Researcher: The target is a DUF7684 family protein from Brevundimonas.

Target sequence: MKVSYLHLPAGGEVPAVGPNEPFKAIVVAEQAVDQDWRAAVSRWLVSTGCLYMMAWGVECASWDDSVDWACLHARDFADLADYENLVMTTWHEQEALAEAFWFAGHCAHHPAVALNTTLIVHISSDERREELLRLYDEAQRD

Starting minibinder: REREMSKKTAAKLKTPEAIEAFNIVYDYLVERGEDPEAFFEGHSADFIVQVGKLAVMVEQAEEERERRNR

Predicted structure:
């Protein structure tokens, strides 16, 4: 079980490379972002192997919708018959971030693929790698 | 297991869109000659809702495309 952190300021350069295996993503959104940039990040997540995305924070429902659209675009809108490779999405309103982190570690299961890597995508002006990784670890201890 | 049924997850499952998603998945499977009950028994509620949500979005995209072409 592995947890990584990516700092991605609003409007920043979207990475070309992701985790080298199927993964869960937790989008921790602390900034409002442009819709087209959110779509670009969402396409990056799907194209690099994200199979479960959990959104928390600013406009988290919009992040949920954006990843769903990215999944449909990747499938060319037509092939829902392969249900086992769909990207799962949730958004977490009116919860502490620790609750969303707990959900990611205990509840976020994909029906077809074991997901042993979690990427925290931190949408923020300031990088807070050590703080968020500590919070994630603490959240797993109940 | 109770934490798996967070208030947000339960609220997501209660929306009219989620209820419509169940009906759309049912109709989709029937049209393909498949058994909806077997599918619903073989998959979690969360997975079924996700498939239905995506099916609704596909229909919305088709309606938007038709509207632009008029």
């Amino acid at each position: 079980m592995k947890v990584s952190y990516l700092h991605l300021p609003a409007g920043g350069e979207v990475p070309a490379v992701g985790p080298n295996e199927p993964f869960k993503a937790i989008v921790v959104a602390e900034q409002a972002v442009d819709q087209d940039w959110r779509a670009a990040v969402s396409r990056w997540l799907v194209s690099t192997g994200c199979l479960y995305m959990m959104a928390w924070g600013v406009e988290c429902a919009s992040w949920d919708d954006s990843v769903d659209w990215a999944c449909l675009h990747a499938r060319d809108f037509a092939d829902l018959a392969d249900y086992e490779n769909l990207v799962m999405t949730t958004w977490h309103e009116q919860e502490a971030l620790a609750e969303a982190f707990w959900f990611a570690g205990h509840c976020a299961h994909h029906p077809a693929v074991a997901l042993n890597t979690t990427l925290i995508v931190h949408i923020s002006s300031d990088e807070r790698r050590e703080e968020l990784l500590r919070l994630y670890d603490e959240a797993q201890r109940d | 297991r109770e934490r798996e049924m967070s208030k947000k997850t339960a609220a997501k499952l209660k929306t009219p869109e989620a209820i419509e998603a169940f009906n759309i998945v049912y109709d989709y499977l029937v049209e393909r000659g498949e058994d909806p009950e077997a599918f619903f028994e073989g998959h979690s509620a969360d997975f079924i809702v996700q498939v239905g949500k995506l099916a609704v979005m596909v229909e919305q995209a088709e309606e938007e495309r038709e509207r632009r072409n008029r």

Modeller: All structures and binding outcomes here come from prediction rather than measurement.

Researcher: The first mutant has valine in place of the binder's Tyr28 and threonine in place of Leu54. Tyr28 rests against target Leu80 and Tyr83, and Leu54 against target Asp68, Leu72, Leu80 and Leu86. Is predicted binding gained or reduced?

Modeller: Reduced, with no reliable placement on the target. Both replacements are smaller and probably leave a hydrophobic patch poorly covered, though their effects can't be separated. The starting design remains the current lead.

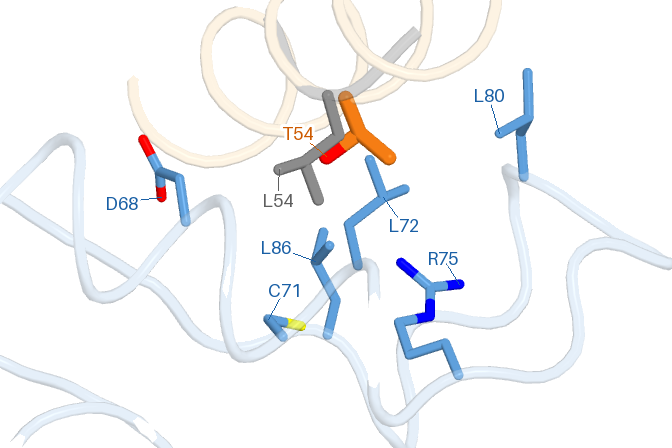
Threonine in place of Leu54 near target Asp68, Leu72, Leu80 and Leu86, with the old side chain gray, the new one orange and target residues blue. Dashes in these pictures mark polar contacts in a single prediction; only those that persist from model to model count as bonds in the text.

Researcher: Binder Lys53 forms salt bridges with target Asp64 and Asp68 and a hydrogen bond with Thr89. Does leucine in its place make the modelled association less stable?

Modeller: Yes, and the binder's position becomes uncertain. Leucine offers neither charge nor side-chain hydrogen bonding, which this acidic spot seems to need.

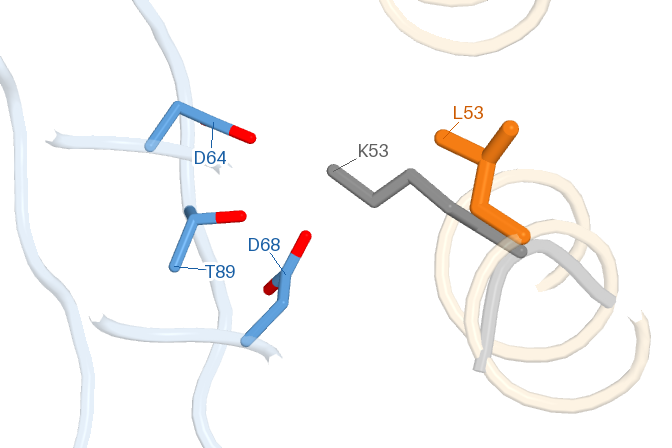
Leucine in place of Lys53, with target Asp64, Asp68 and Thr89.

Researcher: Next come valine in place of Ala55 and leucine in place of Met57, both on the binder's fourth helix. Ala55 grazes target Leu80, while Met57 lies against Asp68, Trp69 and Leu72. Is this mutant predicted to bind less or more avidly?

Modeller: More avidly, so it becomes the current lead. Both new residues keep the old contacts, while binder Gln50 and Lys53 gain hydrogen bonds to the backbone of target Thr89, and Gln50 settles against Val87. The helix may sit more snugly, but neither change can be credited alone.

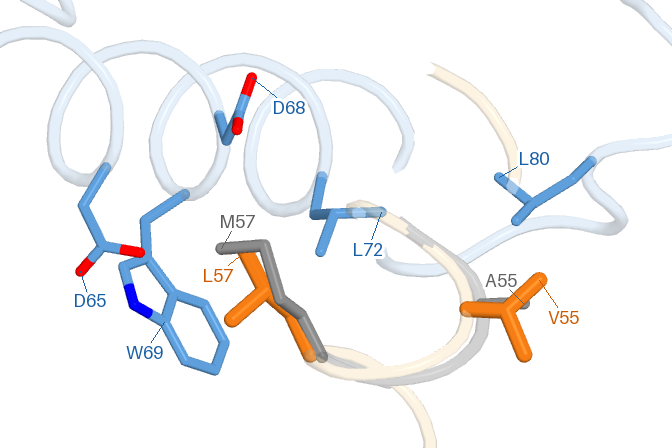
Leucine in place of Met57 and valine in place of Ala55, with target Asp68, Trp69, Leu72 and Leu80.

Researcher: Lys7, in the binder's first helix, has no lasting contact with the target. Does proline in its place improve predicted binding?

Modeller: No, it's on a par, and the change isn't kept. Proline also stays clear of the target, which probably explains the indifference, although binder Gln50 stops leaning on target Val87.

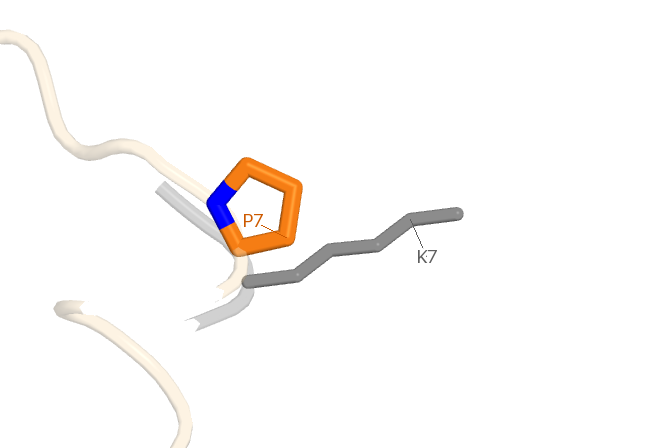
Proline in place of Lys7, with no target residue close enough to draw.

Researcher: Now take valine in place of Phe39 and leucine in place of Gln50. Phe39, on the third helix, touches target Tyr83. Gln50 hydrogen-bonds to target Asp68, Thr89 and the Val87 backbone, and lies against Met88. Is binding expected to rise or fall?

Modeller: To fall sharply, with no dependable bound arrangement. Leucine can't reproduce glutamine's hydrogen bonds, and valine has less reach than phenylalanine. Either could be responsible.

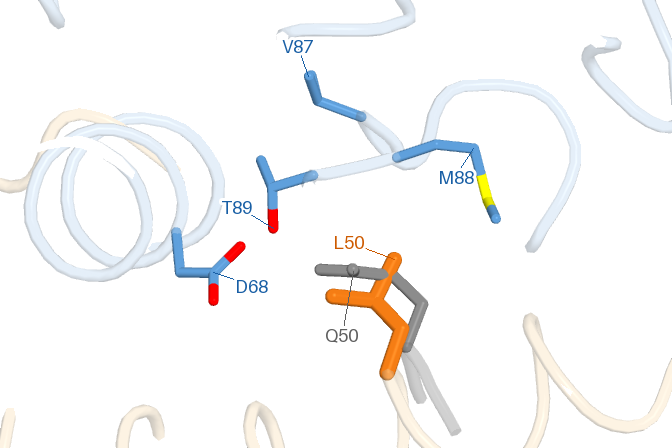
Leucine in place of Gln50, overlaid on the earlier pose, with target Asp68, Val87, Met88 and Thr89.

Researcher: This mutant has isoleucine in place of both Phe47 and Leu57. Phe47 meets target Tyr83, Leu86, Met88 and Pro111, and Leu57 meets Asp68, Trp69 and Leu72. Is the computed association less stable?

Modeller: Yes, much less, and no clear binding position emerges. Isoleucine branches next to the backbone, which may suit the helix or these surfaces poorly, but I can't say which site matters more.

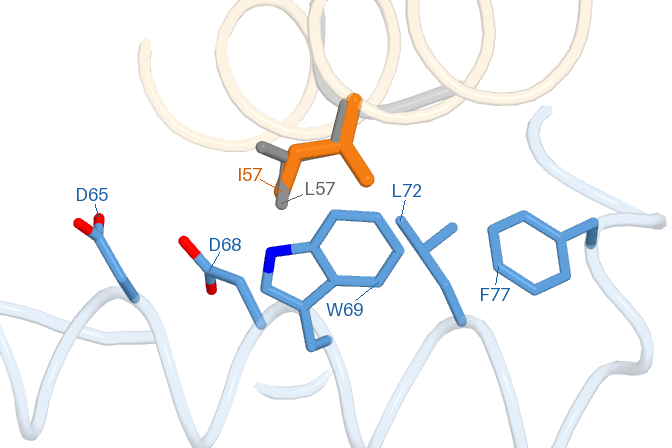
Isoleucine in place of Leu57, with target Asp68, Trp69 and Leu72.

Researcher: What about arginine in place of Leu57, against that same Asp68, Trp69 and Leu72 surface? Less or more avid in the prediction?

Modeller: Less avid. Arginine keeps those contacts and adds salt bridges to target Asp65 and Asp68, so the contacts don't explain the decline. Perhaps shedding water from the charged group costs more than the bridges repay.

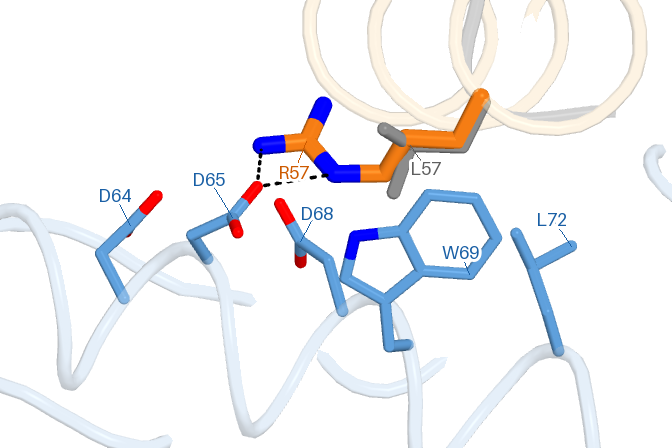
Arginine in place of Leu57, with target Asp65, Asp68, Trp69 and Leu72.

Researcher: Valine in place of Phe39 returns, with histidine in place of Leu54. The old residues touch target Tyr83 and the leucine cluster at 72, 80 and 86, respectively. Has modelled binding improved over the current lead?

Modeller: No, it has declined steeply, and the binder finds no convincing seat. A polar ring plausibly fits badly among leucines, though the smaller residue at 39 may also contribute.

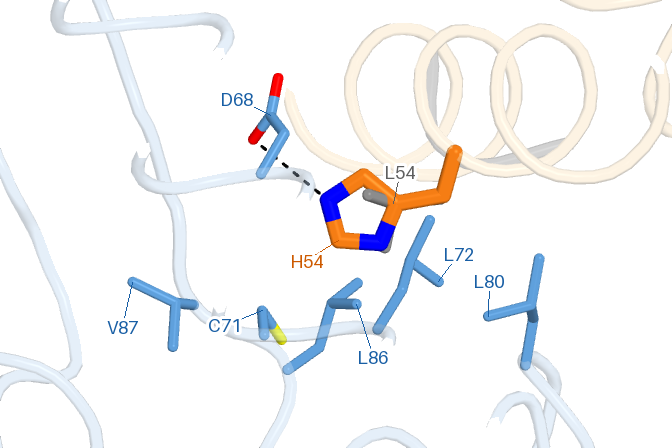
Histidine in place of Leu54, with target Asp68, Leu72, Leu80 and Leu86.

Researcher: Suppose the only change is tyrosine in place of Leu54, which sits between those target leucines and Asp68. Is predicted binding gained or reduced?

Modeller: Reduced. Tyrosine retains the neighbours, reaches target Cys71 and hydrogen-bonds to the Val87 backbone. The added contacts don't account for a loss, but I suspect the site fits leucine better than a bulky ring.

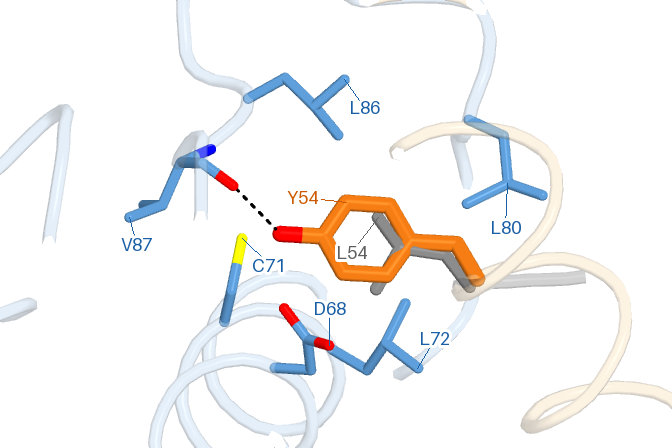
Tyrosine in place of Leu54, with target Cys71, Leu72, Leu80, Leu86 and Val87.

Researcher: Binder Phe47 covers target Tyr83, Leu86, Met88 and Pro111. Does leucine in its place make the predicted association less stable?

Modeller: Yes, greatly, and the complex can't be modelled with confidence. Hydrophobicity alone is evidently insufficient here, so shape or reach may matter.

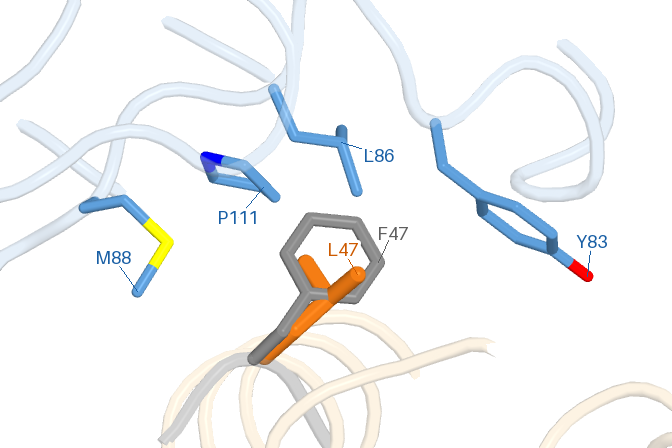
Leucine in place of Phe47, overlaid on the earlier pose, with target Tyr83, Leu86, Met88 and Pro111.

Researcher: Consider lysine in place of Gln50 with phenylalanine in place of Leu54. Gln50 bonds to target Asp68, Val87 and Thr89, and Leu54 fills the leucine cluster. Is the mutant expected to bind less or more avidly?

Modeller: Far less avidly. Lys50 forms a salt bridge with target Asp68 and still bonds to Thr89, but the backbone hydrogen bonds are gone. Phe54 touches the leucines and Cys71. The binder shifts, its Lys53 losing target Thr89 and its Leu57 losing Asp68. Together the changes seem to unseat the helix.

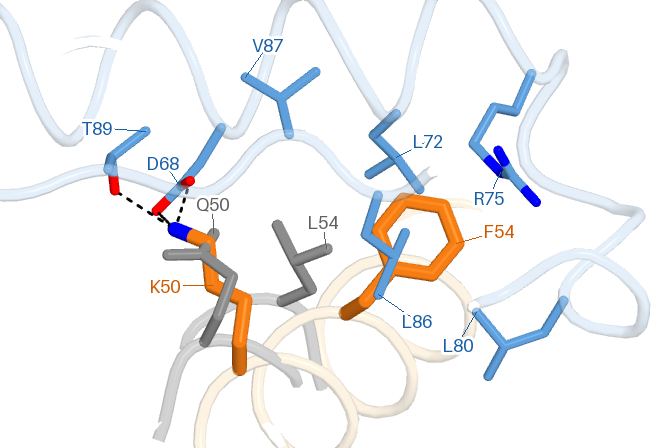
Phenylalanine in place of Leu54 and lysine in place of Gln50, with target Asp68, Leu72, Leu80, Leu86 and Thr89.

Researcher: Binder Asp46 only brushes target Met88. Does alanine in its place improve computed binding?

Modeller: No, it drops heavily, leaving no trustworthy placement. So slight a contact doesn't explain that. Aspartate near the start of a helix can stabilize it, so the role may lie within the binder.

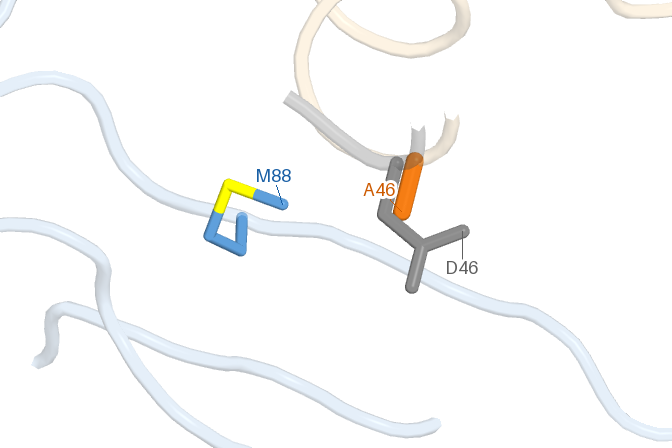
Alanine in place of Asp46, overlaid on the earlier pose, with target Met88.

Researcher: Further along that helix, Ala61 nestles against target Trp69 and Phe77. With leucine in its place, is predicted binding gained or reduced?

Modeller: Reduced. Leucine keeps Phe77 but loses Trp69. Elsewhere, binder Phe39 trades target Tyr83 for Ala81, and binder Val58 reaches Leu80. The larger side chain probably nudges the helix out of its close fit.

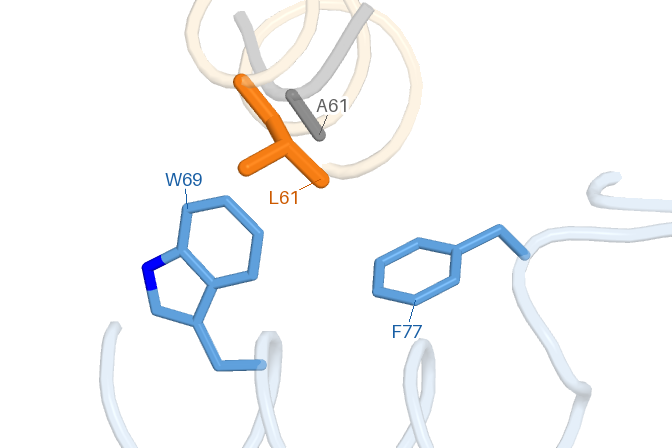
Leucine in place of Ala61, with target Trp69 and Phe77.

Researcher: Next is alanine in place of Phe47 with tyrosine in place of Leu57. Phe47 contacts the target patch around Met88 and Pro111, and Leu57 the one around Trp69. Is the modelled association less stable?

Modeller: Yes, by a wide margin, with the binding position unresolved. Alanine may leave a gap and tyrosine may crowd its neighbours, but the pair doesn't isolate either effect.

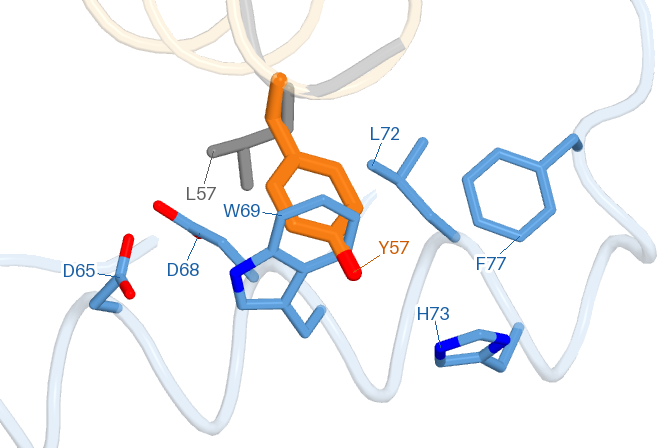
Tyrosine in place of Leu57, overlaid on the earlier pose, with target Asp68, Trp69 and Leu72.

Researcher: Take serine in place of Gln50 and lysine in place of Gln60. Gln50 has its hydrogen bonds to target Asp68, Val87 and Thr89, while Gln60 just skims Trp69. Less or more avid, as predicted?

Modeller: Much less avid, and no credible docking results. Serine is polar but probably too short to span those partners, though Lys60 can't be excluded as a cause.

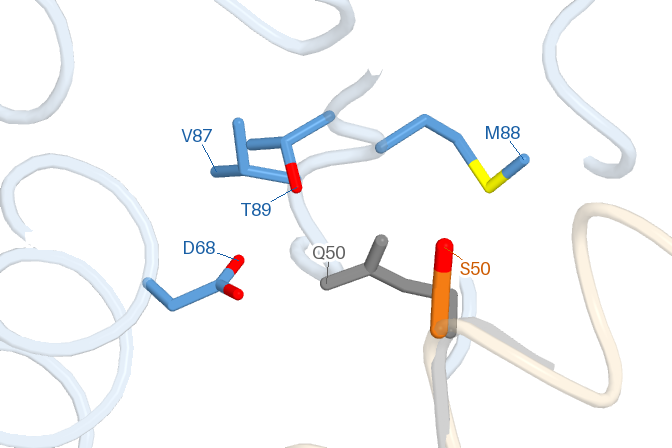
Serine in place of Gln50, with target Asp68, Val87, Met88 and Thr89.

Researcher: Proline in place of Lys7 returns, with arginine in place of Glu34. Lys7 is away from the interface, and Glu34, in a binder loop, lies near the like charge of target Asp79. Has predicted binding improved?

Modeller: Yes, and both changes enter the current lead. Arg34 forms salt bridges with target Asp79 and Asp82 and touches Ala81. Binder Val51 gains target Leu80 and Leu86, and Val55 gains Leu80. Binder Phe39 and Phe47 leave Tyr83, and Phe47 also leaves Met88. Since proline alone was neutral, turning repulsion into attraction is the likely cause.

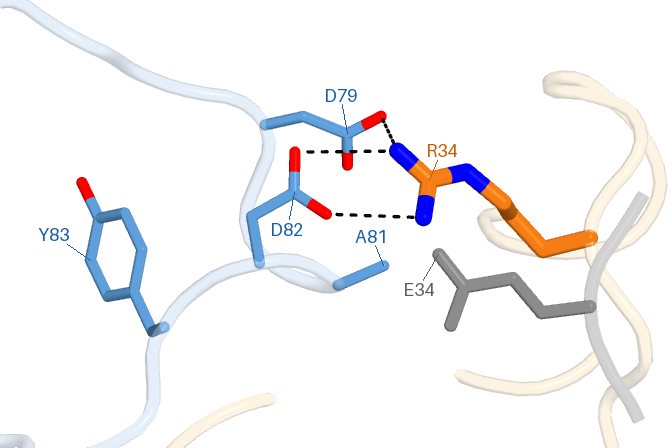
Arginine in place of Glu34, with target Asp79, Ala81 and Asp82.

Researcher: In this lead, Phe47 touches target Leu86 and Pro111. With glutamine in its place, is binding expected to be gained or reduced?

Modeller: Gained, and the change is kept. Gln47 holds both contacts and recovers target Met88, although binder Gln50 loses its hydrogen bond to the Val87 backbone. Glutamine's slim, flexible chain may fit where the branched or short replacements didn't. Those were made in the earlier lead, however, so the benefit may depend on Arg34.

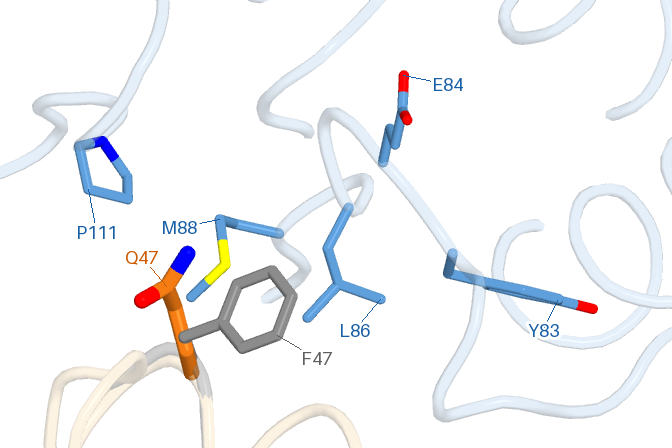
Glutamine in place of Phe47, with target Leu86, Met88 and Pro111.

Researcher: Which design is best overall?

Modeller: That last mutant, carrying Pro7, Arg34, Gln47, Val55 and Leu57. It is predicted to bind far better than the start, with a confidently modelled interface.

Final sequence: REREMSPKTAAKLKTPEAIEAFNIVYDYLVERGRDPEAFFEGHSADQIVQVGKLVVLVEQAEEERERRNR

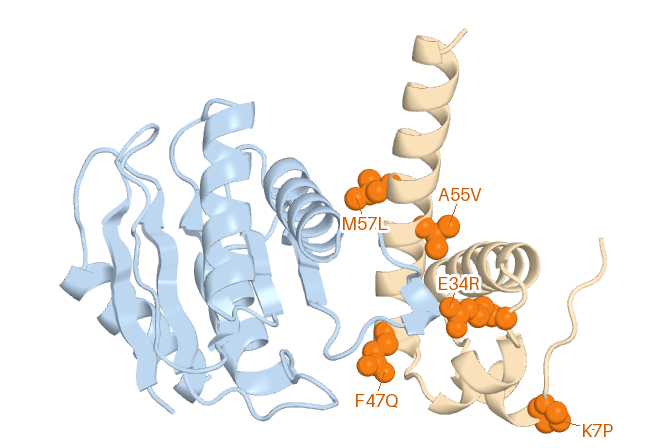
The final complex, with the target pale blue, the binder pale orange and side chains that differ from the start as orange spheres.

Researcher: What does this target want from a binder?

Modeller: The predictions favor a helix offering compact hydrophobic side chains beside well-placed polar ones. Binder Leu54, Val51, Val55 and Val58 cover the target's leucines, with Tyr28 also against Leu80, while Leu57 and a small Ala61 fit by target Trp69. Binder Gln50 hydrogen-bonds to target Asp68 and Thr89, and positive charges at binder positions 53 and 34 meet the target's Asp64/Asp68 and Asp79/Asp82 pairs. At binder position 47, glutamine is favored in the final setting.

They also favor keeping binder Asp46 and, on evidence from paired changes only, Tyr28, Phe39 and Gln50. The binder changes to avoid are rings at 54, arginine at 57, and leucine at 47, 53 or 61, along with a negative charge at 34. Extra salt bridges or hydrogen bonds alone don't guarantee better predicted binding.